# Trial by trial: a minibinder against an RNA polymerase sigma-70 factor

The target is an RNA polymerase sigma-70 factor from Odoribacteraceae.

Target sequence: MVTIKDTTLIKSFNEGDPMAFKVIFDRYYKILCSYTYHFIRTPYAVDDIVQDIFVALWNRREKFDCIEKISSFLFVSARNACLNHAKHEQMKAAKLKEFVAQTDEAVYDDYIIMAEFDQKLNHWLESLPTECRKIIDMSVSGMKNDEIAKALNISINTVKNQKVKGFKILKELYKDEYLTILFYIFISLGAK
Starting binder: MKITRKQYKRIERLGIAAIKRIALLEALIFNDDKKEAHKEYKKLVKKGSKKLRKKMKKKFEVVD

Computed backbone of the complex, before any changes:
């Protein structure tokens, strides 16, 4: 029941269990893609970048003794990939300074807090009706409305209506969520 | 609630990071075109950050 007993998950992962890897992949893939997409000017490269990060994670699987170190590795690796991409694109000096400052201020504990928030966000998405969730997952993965309609054999209008329905439900789940987000962060910081 | 300025800044930074995740989800859901999604994302982050700061001022009292 408590698959969140991360010591068991981490042990299985260290031993090369593909199902343990799949659990970790499913936990972080969408959020890592979302993070990477924000900074990469060539969006078709985001999946490749993130897949390479997970390959590197797998190759180093014996070196992680807790889920927090895995989360840190994933986001630090994504940050470094974004930074290298920005340098290659000759990003403006002011934007590069802001980008570097943001990533240099990444405290290990802050990544843990955000990983817990990312899990909460995934939980809210999983609570959506199946059709809404399926369509939203496809959209977040980069599929256009006509591609989703074709894949599911439904009309484009049905795709749009399901997006509106699913997001409306999601917004109700985090209504006034800025206060809830602040309270969650405050408790997480105080718990240390 | 009373917090230091250092705690206030850390909570603000983490709150904005959370807002960015939600804003990106909304932008990607409703915009097929990646360029338009990025424009909407920035708009949502700016609006959400303003609301967050307003709520933080109501919730927290910064003490020296």
């Amino acid at each position: 029941m408590v698959t969140i007993k991360d010591t068991t998950l981490i042990k299985s992962f260290n031993e090369g269990d593909p199902m343990a890897f799949k659990v970790i992949f499913d936990r972080y893939y969408k959020i890592l893609c979302s993070y990477t997409y924000h900074f990469i000017r060539t969006p078709y490269a985001v999946d490749d970048i993130v897949q390479d990060i997970f390959v590197a994670l797998w190759n180093r699987r014996e070196k992680f003794d807790c889920i927090e170190k895995i989360s840190s590795f994933l986001f630090v690796s994504a940050r470094n990939a974004c930074l290298n991409h920005a340098k290659h694109e000759q990003m403006k000096a002011a934007k590069l300074k802001e980008f570097v400052a943001q990533t240099d201020e990444a405290v290990y504990d802050d990544y843990i807090i955000m990983a817990e928030f990312d899990q909460k966000l995934n939980h809210w998405l999983e609570s959506l009706p199946t059709e809404c969730r399926k369509i939203i997952d496809m959209s977040v993965s980069g599929m256009k409305n006509d591609e989703i309609a074709k894949a599911l054999n439904i009309s484009i209008n049905t795709v749009k209506n399901q997006k509106v329905k699913g997001f409306k439900i999601l917004k109700e789940l985090y209504k006034d969520e800025y206060l809830t987000i602040l309270f969650y962060i405050f408790i997480s910081l105080g718990a240390k | 609630m009373k917090i230091t300025r250092k705690q206030y800044k850390r909570i603000e930074r983490l709150g904005i990071a959370a807002i960015k995740r939600i804003a990106l989800l909304e932008a990607l859901i409703f915009n097929d075109d990646k360029k338009e999604a990025h424009k909407e994302y920035k708009k949502l982050v700016k609006k959400g950050s303003k609301k967050l700061r307003k709520k933080m001022k109501k919730k927290f009292e910064v003490v020296d």

Structures and outcomes alike are computed: a structure prediction model scores each interface, and no experiment has confirmed any effect.

## Trial 1: R13K + E26R

The template is the starting binder. Both swaps fall on its first helix. Arg13 forms a salt bridge with the target's Asp110, and Glu26 rests against the target's Phe167.

Were the binder to take on R13K + E26R, the predicted result would be a loss of binding, so the template stays. Lys13 keeps the salt bridge. Arg26 still touches Phe167 but now sits near the target's Lys171, and repulsion between these like charges may contribute.

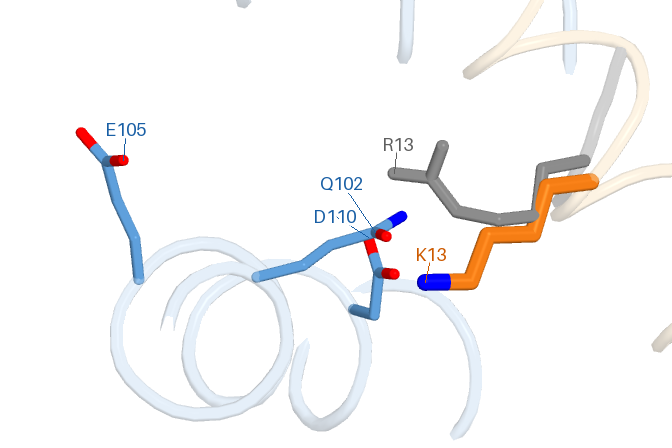
R13K in close-up, with the old side chain in gray, the new one in orange and target residues, including Asp110, in blue. In every panel, a dashed line is a polar contact in that particular model; the text follows the consensus of the predictions, so the two can differ.

## Trial 2: F30M

Phe30, near the end of helix 1, lies against the target's Lys163, Val164 and Phe167.

Provided F30M is present, the binder's hold on the target is predicted to tighten, and the swap joins the template. Met30 touches only Phe167. Meanwhile the binder's Glu26 gains a salt bridge with Lys171 and a hydrogen bond to Tyr174. That new polar pairing may outweigh the lost aromatic contact.

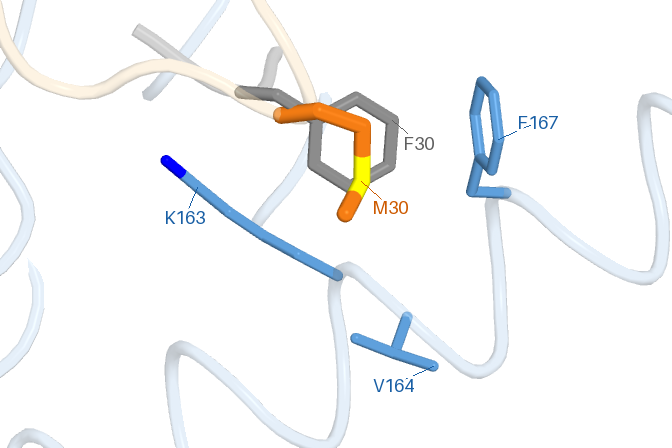
F30M in close-up, beside target residues Lys163, Val164 and Phe167.

## Trial 3: R21Y + D32E

Arg21, mid-helix 1, covers the target's Met114 and Phe117 and forms a salt bridge with Asp118. Asp32, in the loop after the helix, touches Lys144 and Asn145 and hydrogen-bonds to the backbone of Asn145.

Predicted affinity of the binder for the target following R21Y + D32E, with the template as reference, decreases sharply. The template stays. Glu32 keeps its predecessor's contacts. Tyr21 reaches more residues, adding Ile31, Ser34 and Leu121, but has only a hydrogen bond to Asp118. Losing the charge pairing is a likely cost.

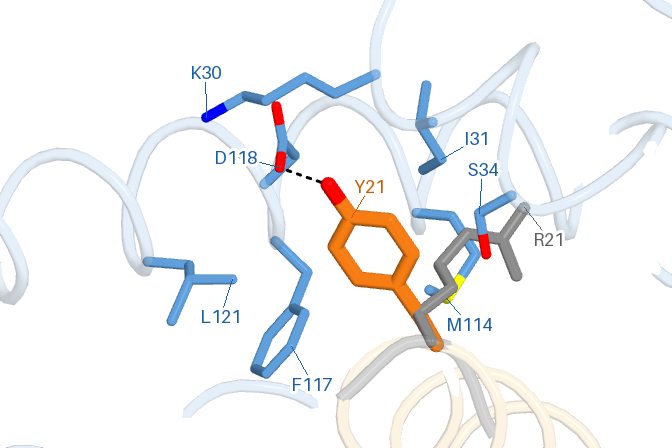
R21Y in close-up, the old binder laid onto the new pose, with target residues Met114, Phe117 and Asp118.

## Trial 4: I22W + M56I

Ile22 on helix 1 nestles against the target's Phe117, Tyr174 and Tyr178. Met56, on helix 2, has no steady contact.

Were the binder to take on I22W + M56I, the predicted result would be a large loss of binding; the template is unchanged. The whole pose shifts. Trp22 keeps Tyr174 but trades the other two for Leu121, Phe167, Leu170 and Lys171. The binder's Leu25 loses Leu121 and Leu125, and Glu26 loses its salt bridge. Tryptophan is probably too bulky here.

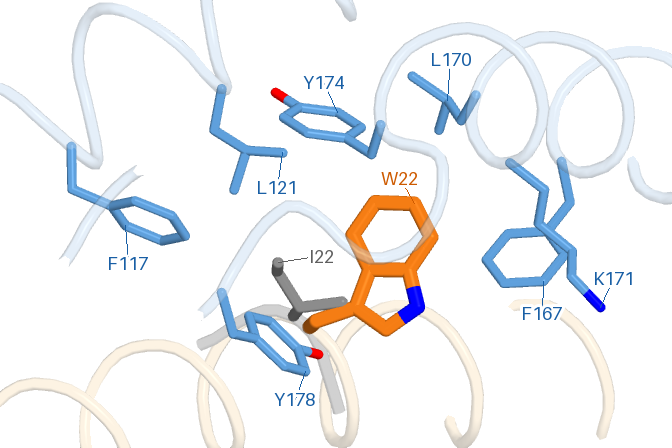
I22W in close-up, among target residues Phe117, Phe167, Tyr174 and Tyr178.

## Trial 5: K34P + K59E

Lys34 opens helix 2 and Lys59 sits near its far end. Neither has a steady contact with the target.

Provided K34P + K59E is present, the binder's hold on the target is predicted to tighten, and both swaps enter the template. Glu59 now touches Phe183, while Pro34 only grazes Ile31, Ser71 and Lys144. Elsewhere, the binder's Ile11 reaches Leu182 and Lys55 reaches Leu179, though Arg13 loses its salt bridge. These contacts do not show which swap helps, or why.

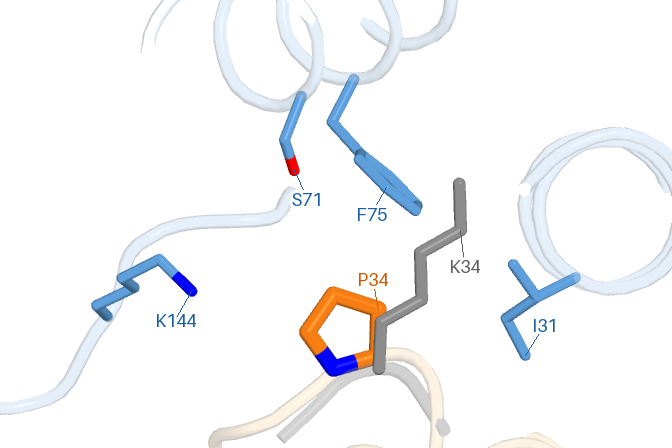
K34P in close-up, the old binder laid onto the new pose, near target residues Ile31, Ser71 and Lys144.

## Trial 6: L14R + E59Y

Leu14 on helix 1 is buried against the target's Asp110, Ile113, Met114 and Phe186. Glu59 touches Phe183.

Predicted affinity of the binder for the target following L14R + E59Y, with the template as reference, decreases sharply, and neither swap is kept. The model cannot place the binder reliably, so there are no new contacts to read. A charged arginine probably suits the greasy surface of Ile113, Met114 and Phe186 poorly.

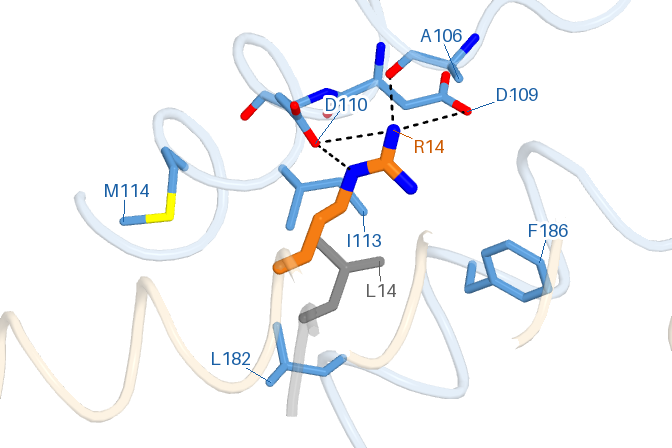
L14R in close-up, with target residues Asp110, Ile113, Met114 and Phe186.

## Trial 7: Q7M + E26W

Gln7, early in helix 1, touches the target's Phe186. Glu26 touches Phe167, forms a salt bridge with Lys171 and hydrogen-bonds to Tyr174.

Were the binder to take on Q7M + E26W, the predicted result would be a large loss of binding. The template stays. The pose moves, with Met7 now on Leu189 and Trp26 on Phe167, Leu170 and Tyr174. Tryptophan has no charge to pair with Lys171, a plausible part of the loss.

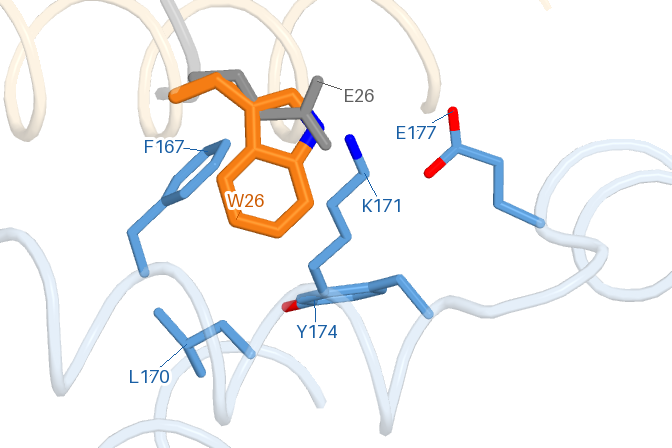
E26W in close-up, with target residues Phe167, Leu170, Lys171 and Tyr174.

## Trial 8: K55R

Lys55 on helix 2 lies along the target's Leu179, Thr180 and Phe183 and hydrogen-bonds to Thr180.

Provided K55R is present, the binder's hold on the target is predicted to loosen, and the swap is dropped. Arg55 keeps the hydrogen bond and Phe183 but no longer covers Leu179, and the binder's Ile11 loses Leu182. The charge is the same, so the difference probably lies in the side chain's size and fit.

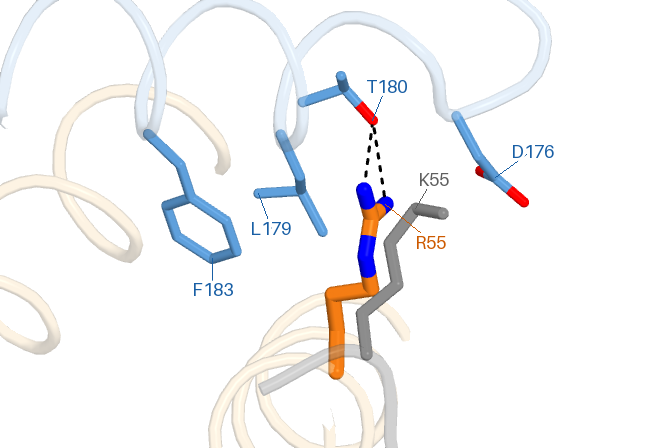
K55R in close-up, along target residues Leu179, Thr180 and Phe183.

## Trial 9: M1L + K51N

Met1, at the start of the chain, touches the target's Ile187. Lys51 on helix 2 forms a salt bridge with Asp176.

Predicted affinity of the binder for the target following M1L + K51N, with the template as reference, decreases sharply, leaving the template as it was. Leu1 moves to Phe186. Asn51 turns to Tyr178, with a hydrogen bond, and the binder's Ile11 leaves Leu182, Phe183 and Phe186 for Ile185 and Leu189. Neutral asparagine cannot replace the salt bridge, which may matter.

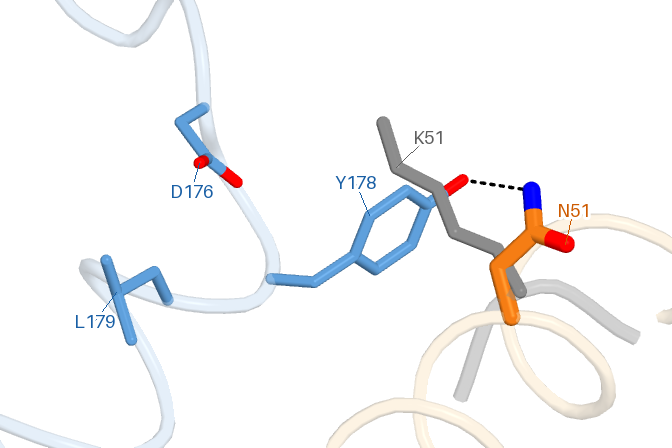
K51N in close-up, near target residues Asp176 and Tyr178.

## Trial 10: I11L + F60W

Ile11 on helix 1 sits against the target's Leu182, Phe183 and Phe186. Phe60, in the short strand after helix 2, touches Phe183.

Were the binder to take on I11L + F60W, the predicted result would be an improvement in binding, and both swaps join the template. Leu11 keeps the two phenylalanines but not Leu182. Trp60 spans Phe183, Phe186 and Ile187, and the binder's Ile3 now meets Phe186. The larger aromatic ring probably covers more greasy surface, though the swaps are not separated.

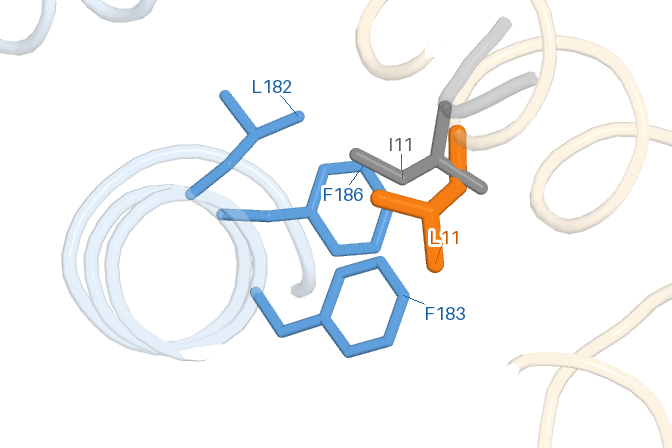
I11L in close-up, against target residues Leu182, Phe183 and Phe186.

## Trial 11: D32T

Loop residue Asp32 still touches the target's Lys144 and Asn145 and hydrogen-bonds to the Asn145 backbone.

Provided D32T is present, the binder's hold on the target is predicted to loosen greatly. The template keeps Asp32. Thr32 loses both neighbors and at most grazes Arg79. The pose shifts, and the binder's Arg10 lets go of Gly190. Removing a negative charge from beside Lys144 is a likely cause.

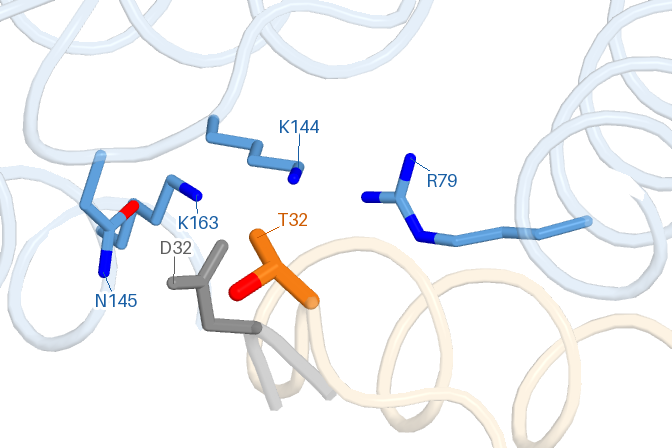
D32T in close-up, the old binder laid onto the new pose, with target residues Arg79, Lys144 and Asn145.

## Trial 12: L11I + I19A

Leu11 covers the target's Phe183 and Phe186. Ile19, one helix face further along, rests on Tyr178 and Leu179.

Predicted affinity of the binder for the target following L11I + I19A, with the template as reference, decreases sharply, and both swaps are set aside. Ile11 slides to Ile185 and Leu189, and Ala19 keeps only Tyr178. The binder's Ile3 and Gln7 also lose Phe186. Alanine's small side chain probably leaves a gap, but the share of each swap is unknown.

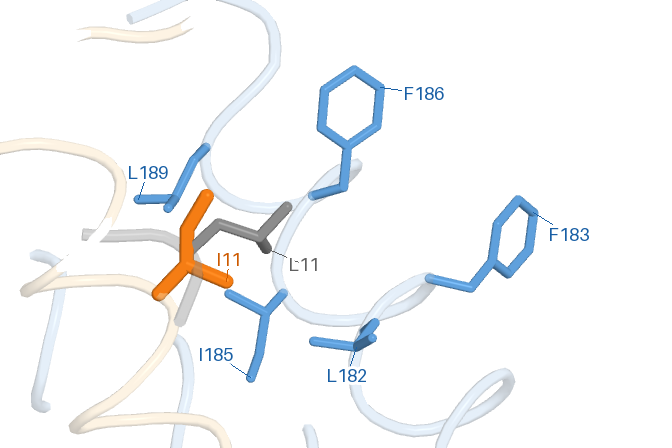
L11I in close-up, with target residues Phe183, Ile185, Phe186 and Leu189.

## Trial 13: L28K + M30F

Leu28 on helix 1 lies against the target's Ile31 and Val140, while its backbone hydrogen-bonds to Ser139. Met30 touches Phe167.

Were the binder to take on L28K + M30F, the predicted result would be a large loss of binding; the template stays. Lys28 keeps the backbone bond and adds a hydrogen bond to the backbone of Val140, but loses Ile31. Phe30 regains Lys163 and Val164 alongside Phe167. A charged lysine may fit poorly in this greasy spot.

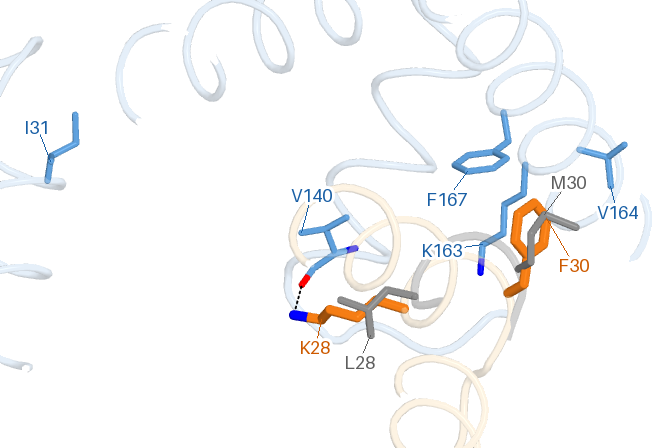
L28K and M30F in close-up, with target residues Ile31, Val140, Lys163 and Phe167.

## Trial 14: Q7F + R21W

Gln7 touches the target's Phe186. Arg21 covers Met114 and Phe117 and pairs with Asp118, despite having the like-charged Arg41 nearby.

Provided Q7F + R21W is present, the binder's hold on the target is predicted to loosen greatly, so neither swap is kept. No trustworthy placement emerges, leaving the contacts silent. Tryptophan cannot form the salt bridge with Asp118, which may be part of the reason.

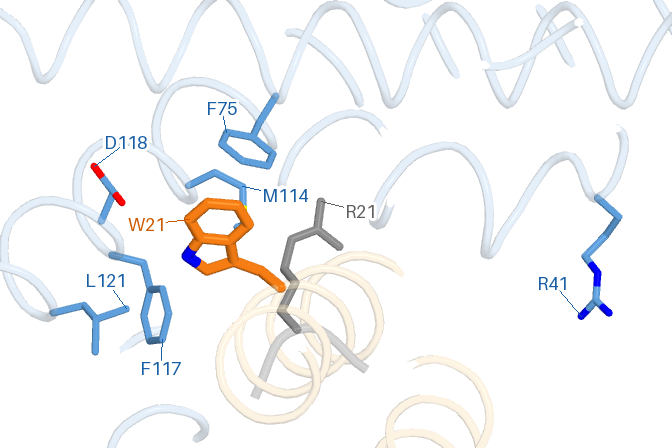
R21W in close-up, with target residues Arg41, Met114, Phe117 and Asp118.

## Trial 15: A17S + R21L

Ala17 on helix 1 touches the target's Met114. Arg21 has the same contacts as in the previous trial.

Predicted affinity of the binder for the target following A17S + R21L, with the template as reference, decreases sharply. The template is unchanged. Ser17 stays on Met114, while Leu21 touches Phe117 and Leu121 as the pose shifts. Leucine suits those greasy neighbors but leaves Asp118 without its charged partner, a probable cost.

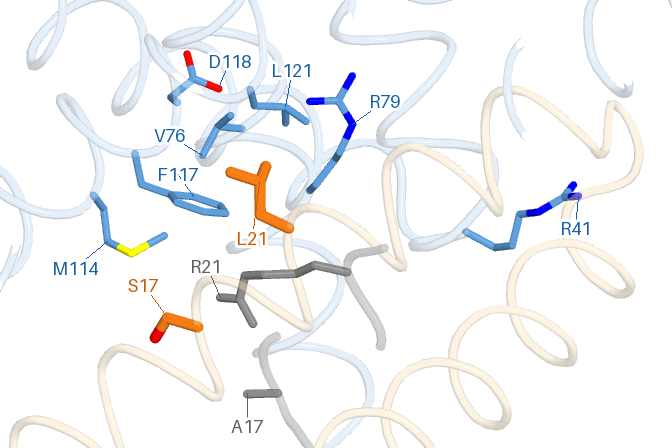
R21L and A17S in close-up, with target residues Met114, Phe117, Asp118 and Leu121.

## Trial 16: R10M + L11I

Arg10 on helix 1 touches the target's Ala106, Asp110, Phe186 and Gly190, with a salt bridge to Asp110 and a hydrogen bond to the Gly190 backbone. Leu11 covers Phe183 and Phe186.

Were the binder to take on R10M + L11I, the predicted result would be a large loss of binding, and the template holds. The model again finds no dependable placement. Methionine can offer Asp110 no positive charge, which probably hurts.

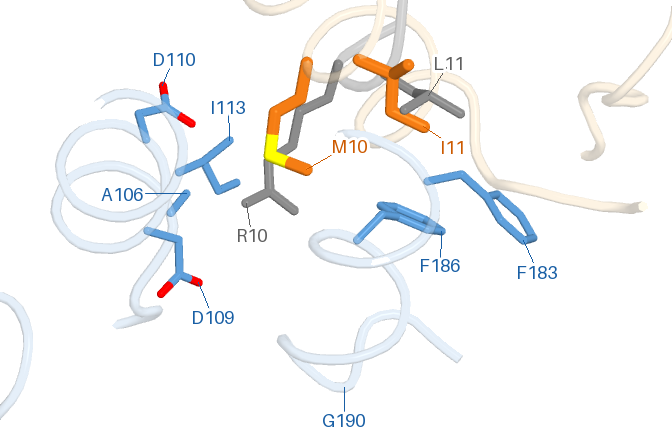
R10M and L11I in close-up, with target residues Asp110, Phe183, Phe186 and Gly190.

## Trial 17: Q7H + E26Y

Gln7 touches the target's Phe186. Glu26 touches Phe167, pairs with Lys171 and hydrogen-bonds to Tyr174.

Provided Q7H + E26Y is present, the binder's hold on the target is predicted to loosen greatly, and the template stays. His7 keeps Phe186, but Tyr26 retains only Phe167. The pose shifts, and the binder's Arg10 loses its contact with Phe186. The missing negative charge opposite Lys171 is a likely factor.

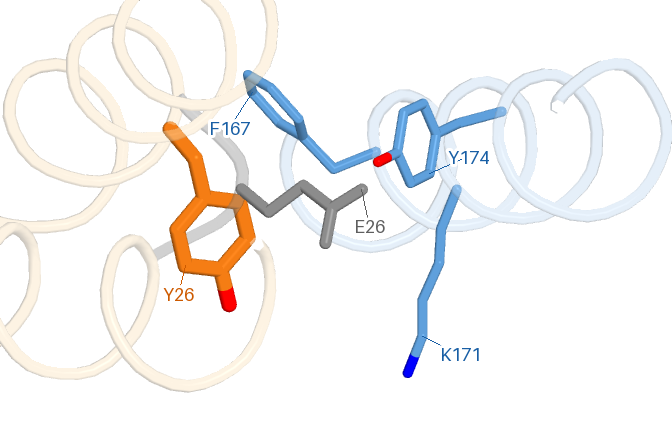
E26Y in close-up, with target residues Phe167, Lys171 and Tyr174.

## Trial 18: R13Q + M56S

Arg13 only brushes the target's Asp110. Met56 on helix 2 now sits against Phe183.

Predicted affinity of the binder for the target following R13Q + M56S, with the template as reference, decreases sharply, so neither swap is adopted. Gln13 has no steady contact, and Ser56 merely grazes Leu179. The binder's Ile3 also leaves Phe186. Small, polar serine is probably a poor substitute for methionine beside Phe183.

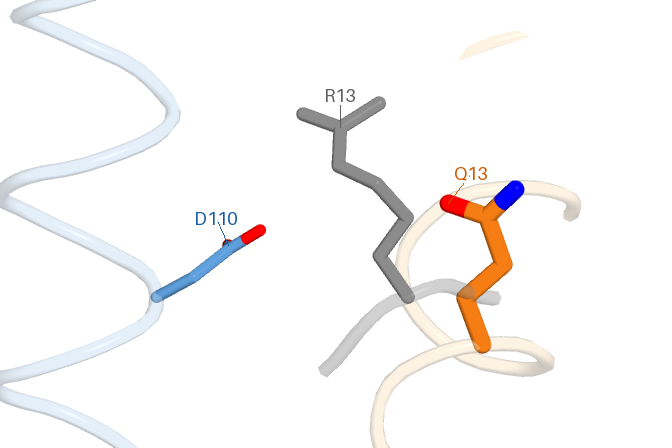
R13Q in close-up, near target residue Asp110.

## The final design

The best design overall is the template from trial 10, carrying F30M, K34P, K59E, I11L and F60W. Its binding is predicted to be far better than the starting binder's.

Final binder: MKITRKQYKRLERLGIAAIKRIALLEALIMNDDPKEAHKEYKKLVKKGSKKLRKKMKKEWEVVD

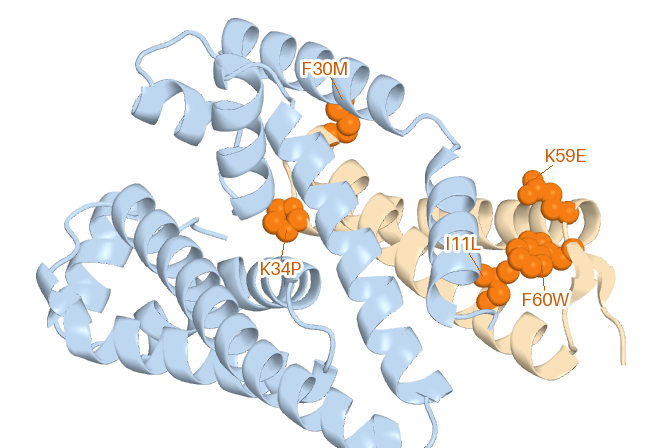
The whole final complex, with the target in pale blue, the binder in pale orange and the side chains that differ from the start as orange spheres.

## What this target wants from a binder

The predictions favor a first helix that is greasy where it meets the target's greasy surface and charged where it meets opposite charges.

Positions 10 and 21 favor arginine, facing Asp110 and Asp118. Tyrosine, tryptophan and leucine all fare much worse at 21, always alongside another swap. Position 26 favors glutamate, opposite Lys171; arginine, tryptophan and tyrosine all lose there, again in company. Position 32 favors aspartate beside Lys144 and Asn145. Threonine fails there on its own, while glutamate keeps the contacts but was tried only with R21Y. On helix 2, lysine at 55 beats arginine in a direct comparison, and lysine at 51 looks useful opposite Asp176.

Between the charges, the predictions favor medium-sized greasy side chains: leucine at 14 and 28, isoleucine at 19 and 22. Methionine at 30 beats phenylalanine when swapped alone. Around Phe183 and Phe186, leucine at 11, methionine at 56 and tryptophan at 60 look favorable, but each was tested only in a pair. So were proline at 34 and glutamate at 59, whose benefit is harder to explain.

What to avoid is trading a paired charge for a greasy or aromatic side chain, even one that touches more residues. The predictions also speak against placing a charge in a greasy patch, forcing tryptophan in at 22, or trimming 19 to alanine, though partner swaps leave some doubt about each.